The binder covers a mostly helical surface of a DUF982 domain-containing protein from Phyllobacterium, where aliphatic side chains lie among charged ones and a helix runs out into a loop. The binder is a nanobody, numbered sequentially along its chain rather than by an antibody scheme. All structures and binding outcomes here are computed, not measured.

Target: MRKYPFRSVTVATKEVGRYRTITSVEEAGEFLAHDWPAEKGRTHLKARIACLDVMEKAIGVSAAREAFIEAAKESDIYIQEER

Starting nanobody: QVQLQESGGGLVQPGGSLRLSCAASGSTSSIVAMGWYRQVPGKERELVATIYKDGDTDFADSARGRFTISRGNAKNTVYLQMNNLKPEDTAVYYCWSVDESNIDKRTWGQGTQVTVSS

Predicted complex (target, then binder):
Amino acid sequence: MRKYPFRSVTVATKEVGRYRTITSVEEAGEFLAHDWPAEKGRTHLKARIACLDVMEKAIGVSAAREAFIEAAKESDIYIQEER
Amino acid sequence: QVQLQESGGGLVQPGGSLRLSCAASGSTSSIVAMGWYRQVPGKERELVATIYKDGDTDFADSARGRFTISRGNAKNTVYLQMNNLKPEDTAVYYCWSVDESNIDKRTWGQGTQVTVSS
Repeated sequence: MRKYPFRSVTVATKEVGRYRTITSVEEAGEFLAHDWPAEKGRTHLKARIACLDVMEKAIGVSAAREAFIEAAKESDIYIQEER
Repeated sequence: QVQLQESGGGLVQPGGSLRLSCAASGSTSSIVAMGWYRQVPGKERELVATIYKDGDTDFADSARGRFTISRGNAKNTVYLQMNNLKPEDTAVYYCWSVDESNIDKRTWGQGTQVTVSS
């Protein structure tokens, strides 16, 4: 089980028509670091740092989820989120 | 390798101000963010403020409006200006940095004590 689960966020991947559903801060951090399919802008960096802050227990899980969603939207890979 | 040195902590009365400094040395050209955490003994760390390479800043709600974060002229020094200090701001303040080559691992300073007490 991945650490710091959250309600899912679905994003596009490097392969057209292939999507990935992210369900935790740990998974989001790995996707940001290793699988990000677009240019790495400021919101990408903010999301990576937010994931680190959760691992340090310095902020809540929802803050990292929100930062991940904002990064996905800036890079035009955001598809949907579970409510 | 980056090393961070904090300074500027001390004892101050409620309503007072302090300016913390964090000097970065070593391989500093690839630093993409710097900032401050604080920790009260026995409690979890708390994010205070972040400054990004492009100059954008973020603050925790507890710091917003009272604290500012800025860079020195040499860009290797970061300042935390803390105004209208409250007893709740008493903590050890740690500078941190994030390097583009290894975002997963922060560099931490040694900490500087801030005490707000009458």

Each step is compared with the working design, the best so far. Substitutions are always in the nanobody.

The first step is Y52R/R106G, and predicted binding is much weaker. Y52 in CDR2 lay against target L45, K46 and I49, while R106 in CDR3 touched target L52 and formed a salt bridge with D53. The variant has no reliable pose, and either substitution could be responsible.

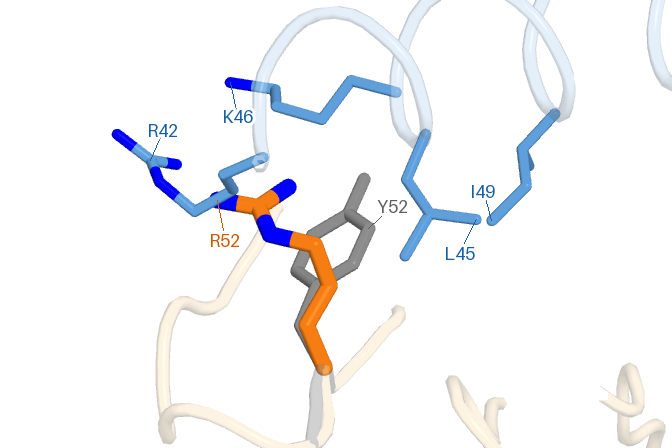
Y52R overlaid on the earlier pose near target R42, L45, K46 and I49, with the old side chain gray, the new one orange and target residues blue. The close-ups each come from a single predicted structure, whose polar contacts are dashed; the discussion ignores those that don't recur across predictions.

D56Y/I103L is expected to help. In CDR2, position 56 trades a salt bridge with target R42 for ring packing against that residue. In CDR3, L103 keeps the contact with target R48 and also reaches L45. Nanobody Y52 gains target R42, and V98 gains I49. Broader nonpolar contact may outweigh the lost charge pair, and both substitutions enter the working design.

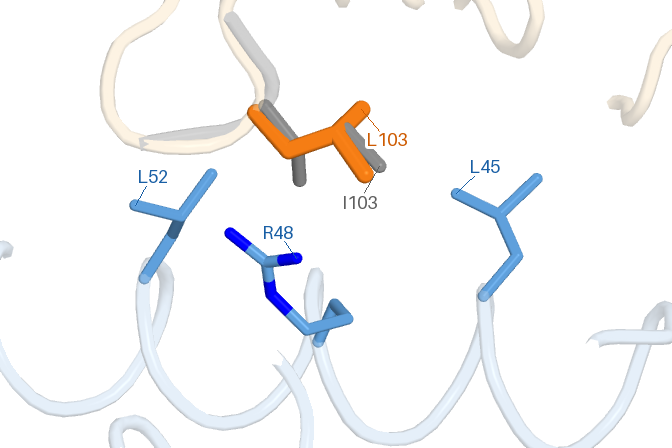
I103L with target L45, R48 and L52.

With Y56T/L103W, predicted binding is weaker. The short threonine only grazes target R42 and K46, and the tryptophan leaves L45 for G29 and A33 while keeping R48. Framework Y37 and L47 lose packing on target D53 and I59, and Y52 loses R42, suggesting a shifted fit.

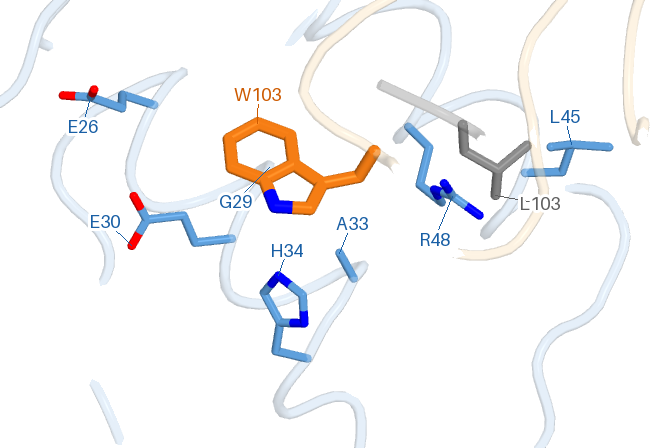
L103W with target G29, A33, L45 and R48.

Y52T/W96R is computed to be strongly unfavorable. Of the tyrosine's partners, target R42, L45 and K46, threonine retains only L45. In CDR3, W96 had just brushed target I49; arginine instead pairs with D53, and R106 gains a salt bridge to E56. These new charge pairs apparently cannot offset the losses, which include the nanobody's D54 bridge to target R42 and its V98 contact with I49.

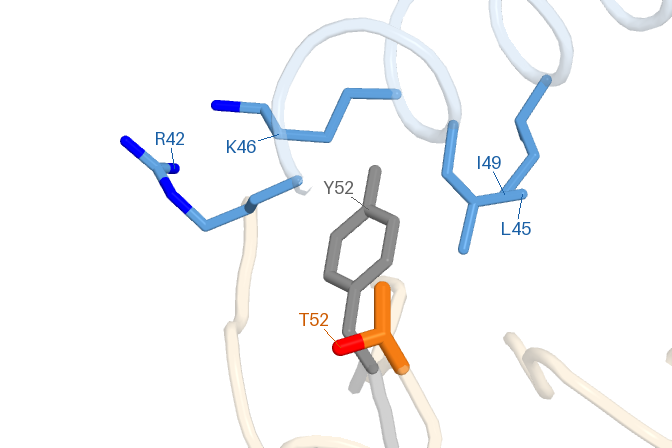
Y52T with target R42, L45, K46 and I49.

Predicted binding falls sharply with V32E/R106L. The pair puts a charge where V32 in CDR1 met the nonpolar target L45, and removes the salt bridge from R106 to target D53. Both are plausible costs, but no dependable pose emerges to tell them apart.

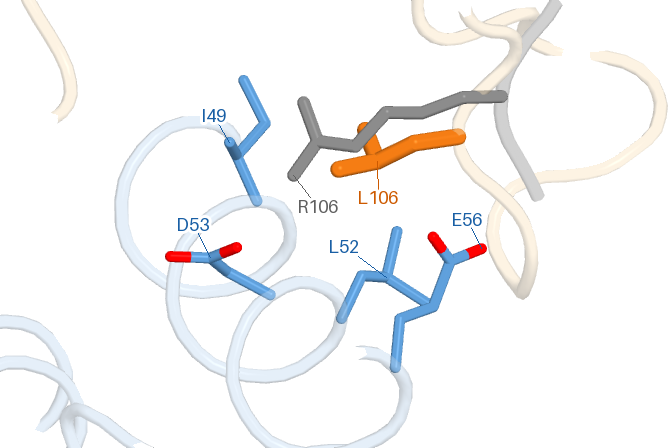
R106L with target I49, L52, D53 and E56.

V32L/D58T makes predicted binding stronger. The longer leucine still rests on target L45, while position 58 in CDR2 gives up a salt bridge to K46 and has no lasting contact. Nanobody Y52 and W96 now meet target I49 as V98 leaves it, and framework E44 pairs with target K57, though the Y37 and L47 packing on target D53 and I59 is lost. The gain may come from resettling around I49. Both substitutions are carried forward.

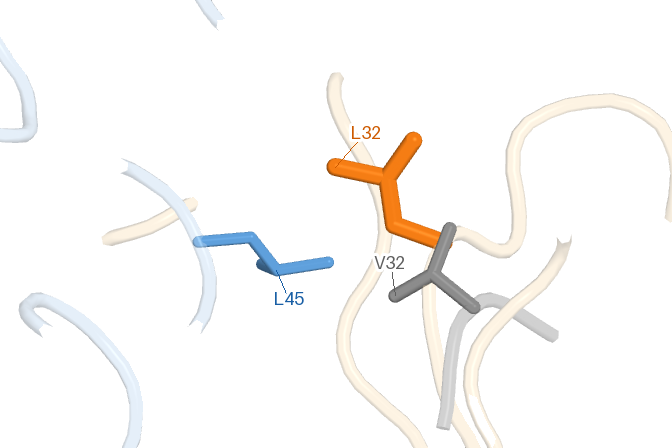
V32L with target L45.

L32V/L103Y is expected to hurt. Valine still touches target L45, and tyrosine keeps the backbone hydrogen bond to R48, but its ring meets H44 where leucine met A33. The nanobody's W96 and D104 lose packing on target I49 and H34, respectively, so either change may disturb the seating of CDR3.

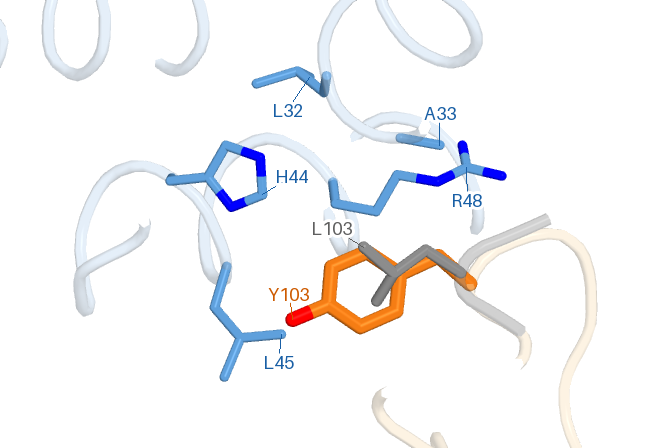
L103Y with target A33, H44, L45 and R48.

Y52N alone leaves predicted binding much weaker. The tyrosine spanned target R42, L45, K46 and I49, and with asparagine the nanobody finds no reliable pose. A small amide probably cannot replace a ring that covers both aliphatic residues and the hydrocarbon stems of basic ones.

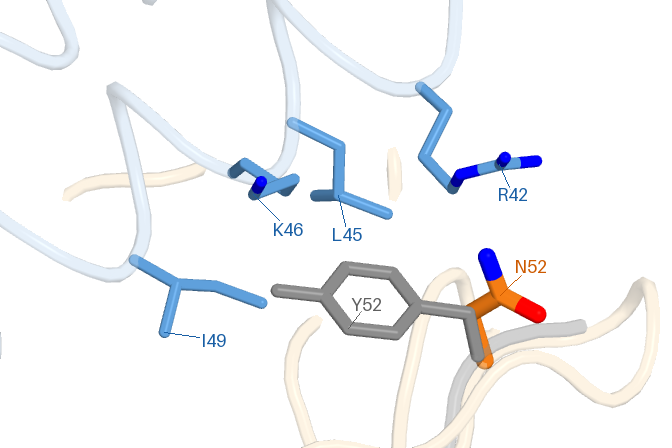
Y52N overlaid on the earlier pose near target R42, L45, K46 and I49.

The reversion L103I is computed to be unfavorable. Isoleucine keeps the same contacts with target A33 and R48, but the neighboring D104 stops packing against target H34. Branching closer to the backbone may alter how the loop sits. This result isolates a preference for leucine at 103.

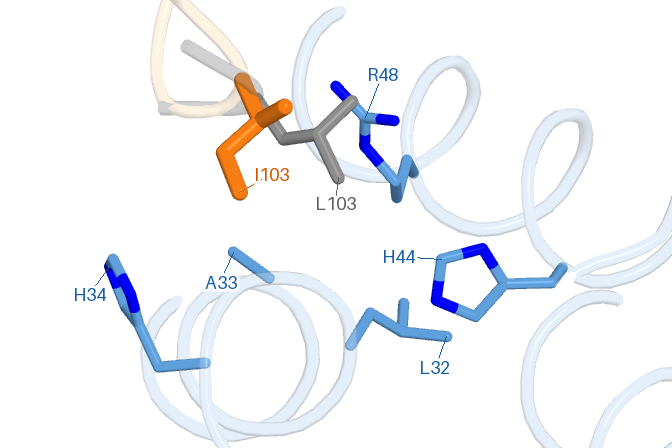
L103I with target A33, H34 and R48.

For Y56D/R106K, predicted binding is far weaker. Aspartate replaces ring packing on target R42 and K46 with a salt bridge to K46. Lysine preserves the bridge to target D53 but misses L52, and nanobody W96 loses target I49. Charge pairing alone seems a poor replacement for packing.

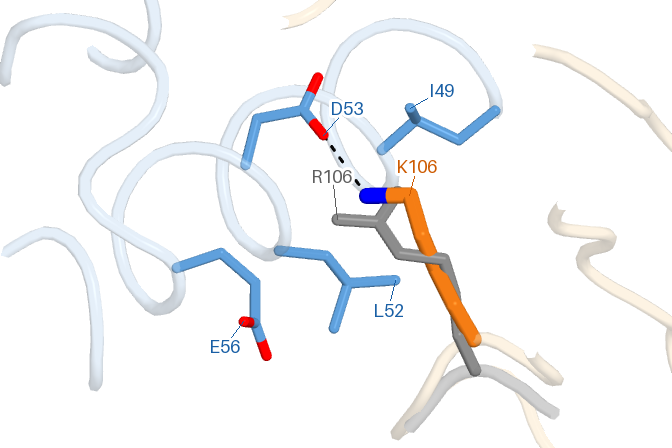
R106K with target I49, L52, D53 and E56.

R106M is expected to hurt greatly. Arginine both lay along target L52 and paired with D53, and without it no pose is settled. Methionine has the length for the first role but lacks a hydrogen bond donor, which suggests that the polar link to D53 matters.

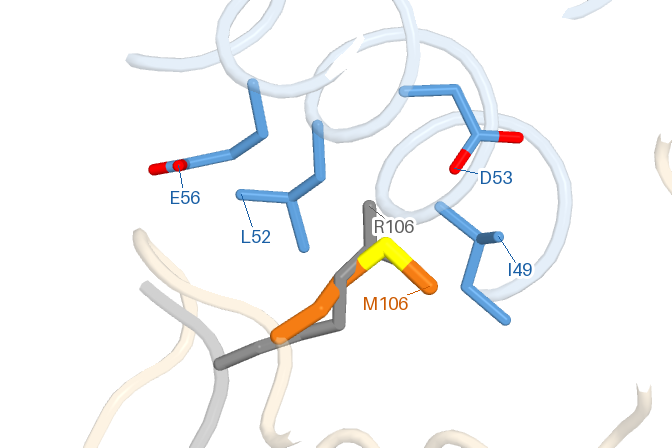
R106M with target I49, L52, D53 and E56.

D104W is also computed to be highly unfavorable. This CDR3 aspartate packed against target H34 and hydrogen bonded to it, with a backbone hydrogen bond to R48 as well. Tryptophan makes none of these contacts and lies against target G29 and E30, while nanobody E44 loses its bridge to K57. The site appears to suit a compact polar group.

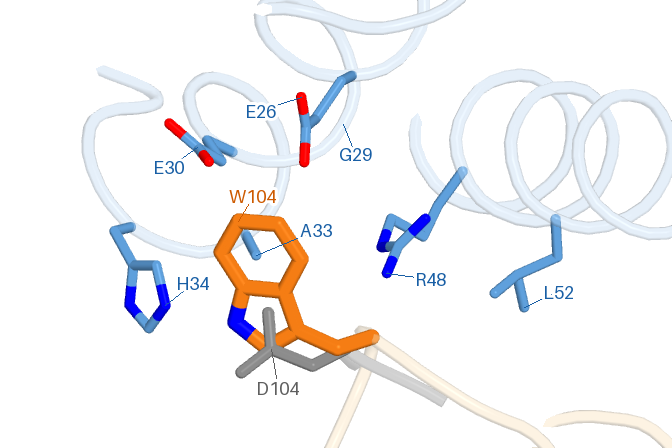
D104W with target G29, E30, H34 and R48.

L32V/Y56G greatly weakens predicted binding. Valine remains on target L45, but glycine has no side chain to cover R42 and K46. Nanobody W96 loses target I49, L103 moves from A33 to L45, and E44 loses its bridge to K57. New contacts from L47 to target I59 and from D104 to R48 do not compensate. The missing ring is a likely cost, although it is not tested alone.

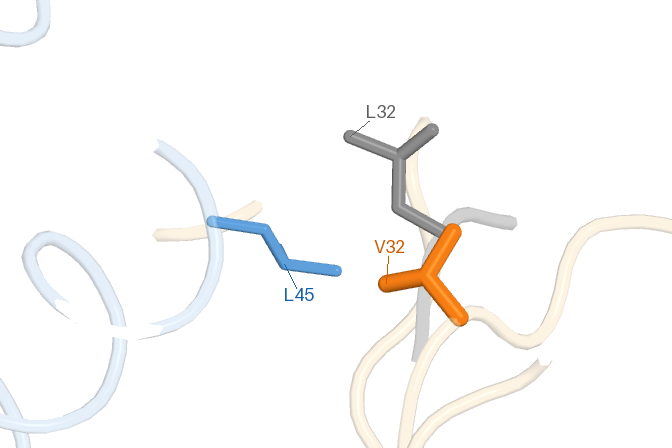
L32V with target L45.

With V98L, predicted binding is stronger. This CDR3 valine hardly reached target L45, I49 and L52, whereas leucine packs against I49 and L52. The extra carbon probably fills a gap over the nonpolar helix face, outweighing the loss of the bridge from nanobody E44 to target K57. V98L joins the working design.

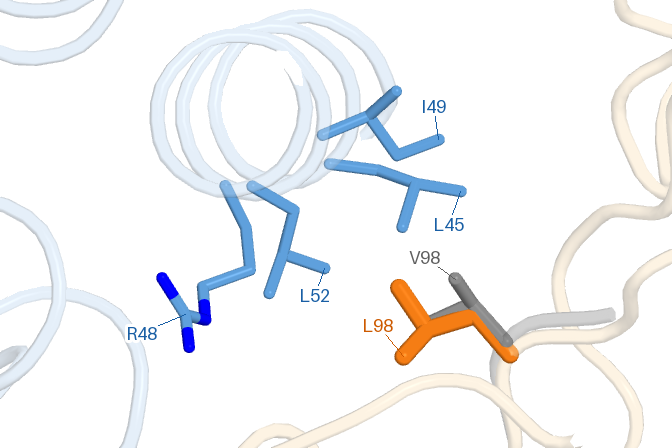
V98L with target L45, R48, I49 and L52.

Y52H/R106Y leaves predicted binding about the same. Histidine preserves the packing on target L45, K46 and I49, and tyrosine lies on L52 while hydrogen bonding to D53. Nanobody W96 and L98 lose target I49, but L103 gains packing on R48 and E44 regains its bridge to K57. Each replacement seems to do its predecessor's job, so a positive charge at 106 is not essential in this combination. The working design stays as it is.

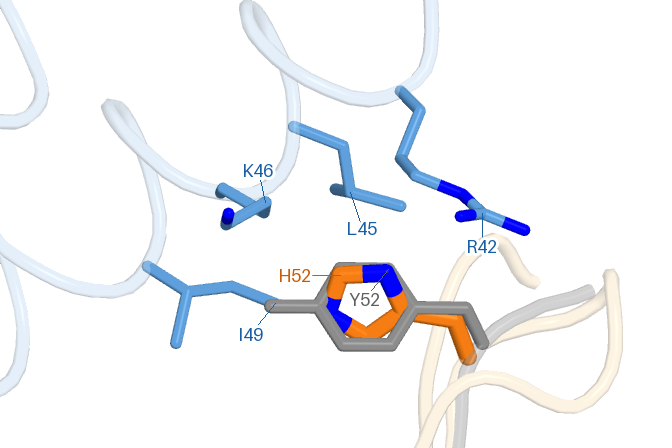
Y52H with target R42, L45, K46 and I49.

W96M is expected to hurt substantially. Tryptophan packed against target I49, and methionine holds no steady contact. Nanobody L98 also loses target L52, Y56 loses K46, and Y37 shifts from E56 to D53. The large ring may support the surrounding interface as well as touching I49.

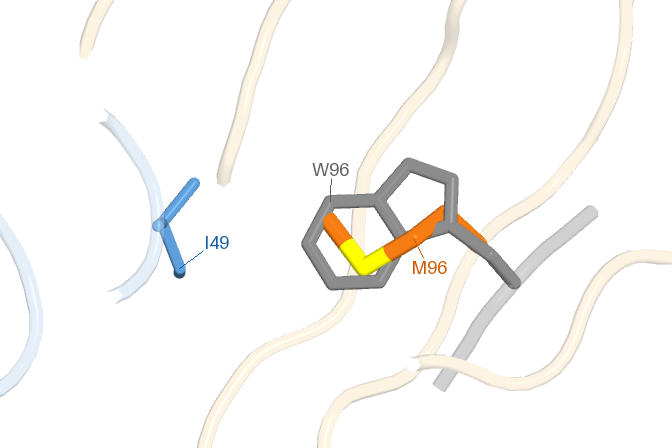
W96M with target I49.

The best design overall is V32L/D56Y/D58T/V98L/I103L, with a confidently modelled interface and much stronger predicted binding than the start.

Final nanobody: QVQLQESGGGLVQPGGSLRLSCAASGSTSSILAMGWYRQVPGKERELVATIYKDGYTTFADSARGRFTISRGNAKNTVYLQMNNLKPEDTAVYYCWSLDESNLDKRTWGQGTQVTVSS

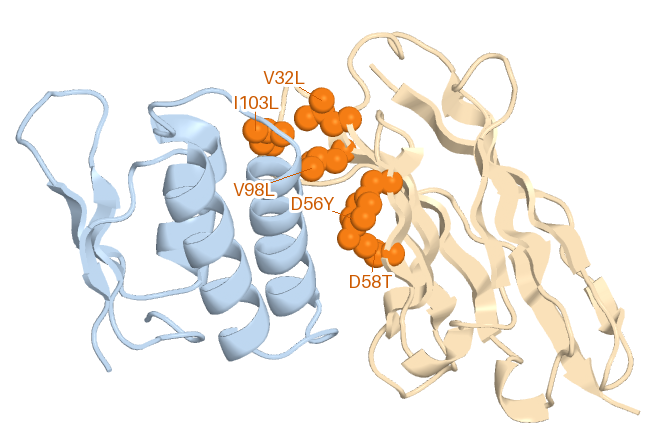
The final complex, with the target pale blue, the nanobody pale orange and side chains that differ from the start as orange spheres.

The predictions favor a binder that covers target L45, I49 and L52 with nonpolar side chains and rings. That means leucine at nanobody position 98, tryptophan at 96 and a ring at 52, where tyrosine serves and histidine is tolerated alongside R106Y. Leucine also suits 103, beside target A33 and R48. Leucine at 32 and tyrosine at 56, over target L45 and R42/K46 respectively, appear useful, though neither is tested alone.

Around this core, the favored polar contacts are nanobody D104 with target H34, and a side chain at 106 that both touches target L52 and bonds to D53, as arginine or tyrosine does. Nanobody D54 pairs with target R42 and Y37 hydrogen bonds to D53, but neither is varied. The predictions argue against small polar residues at 52, methionine at 96 or 106, isoleucine at 103, a bulky ring at 104, and giving up ring packing to gain a salt bridge.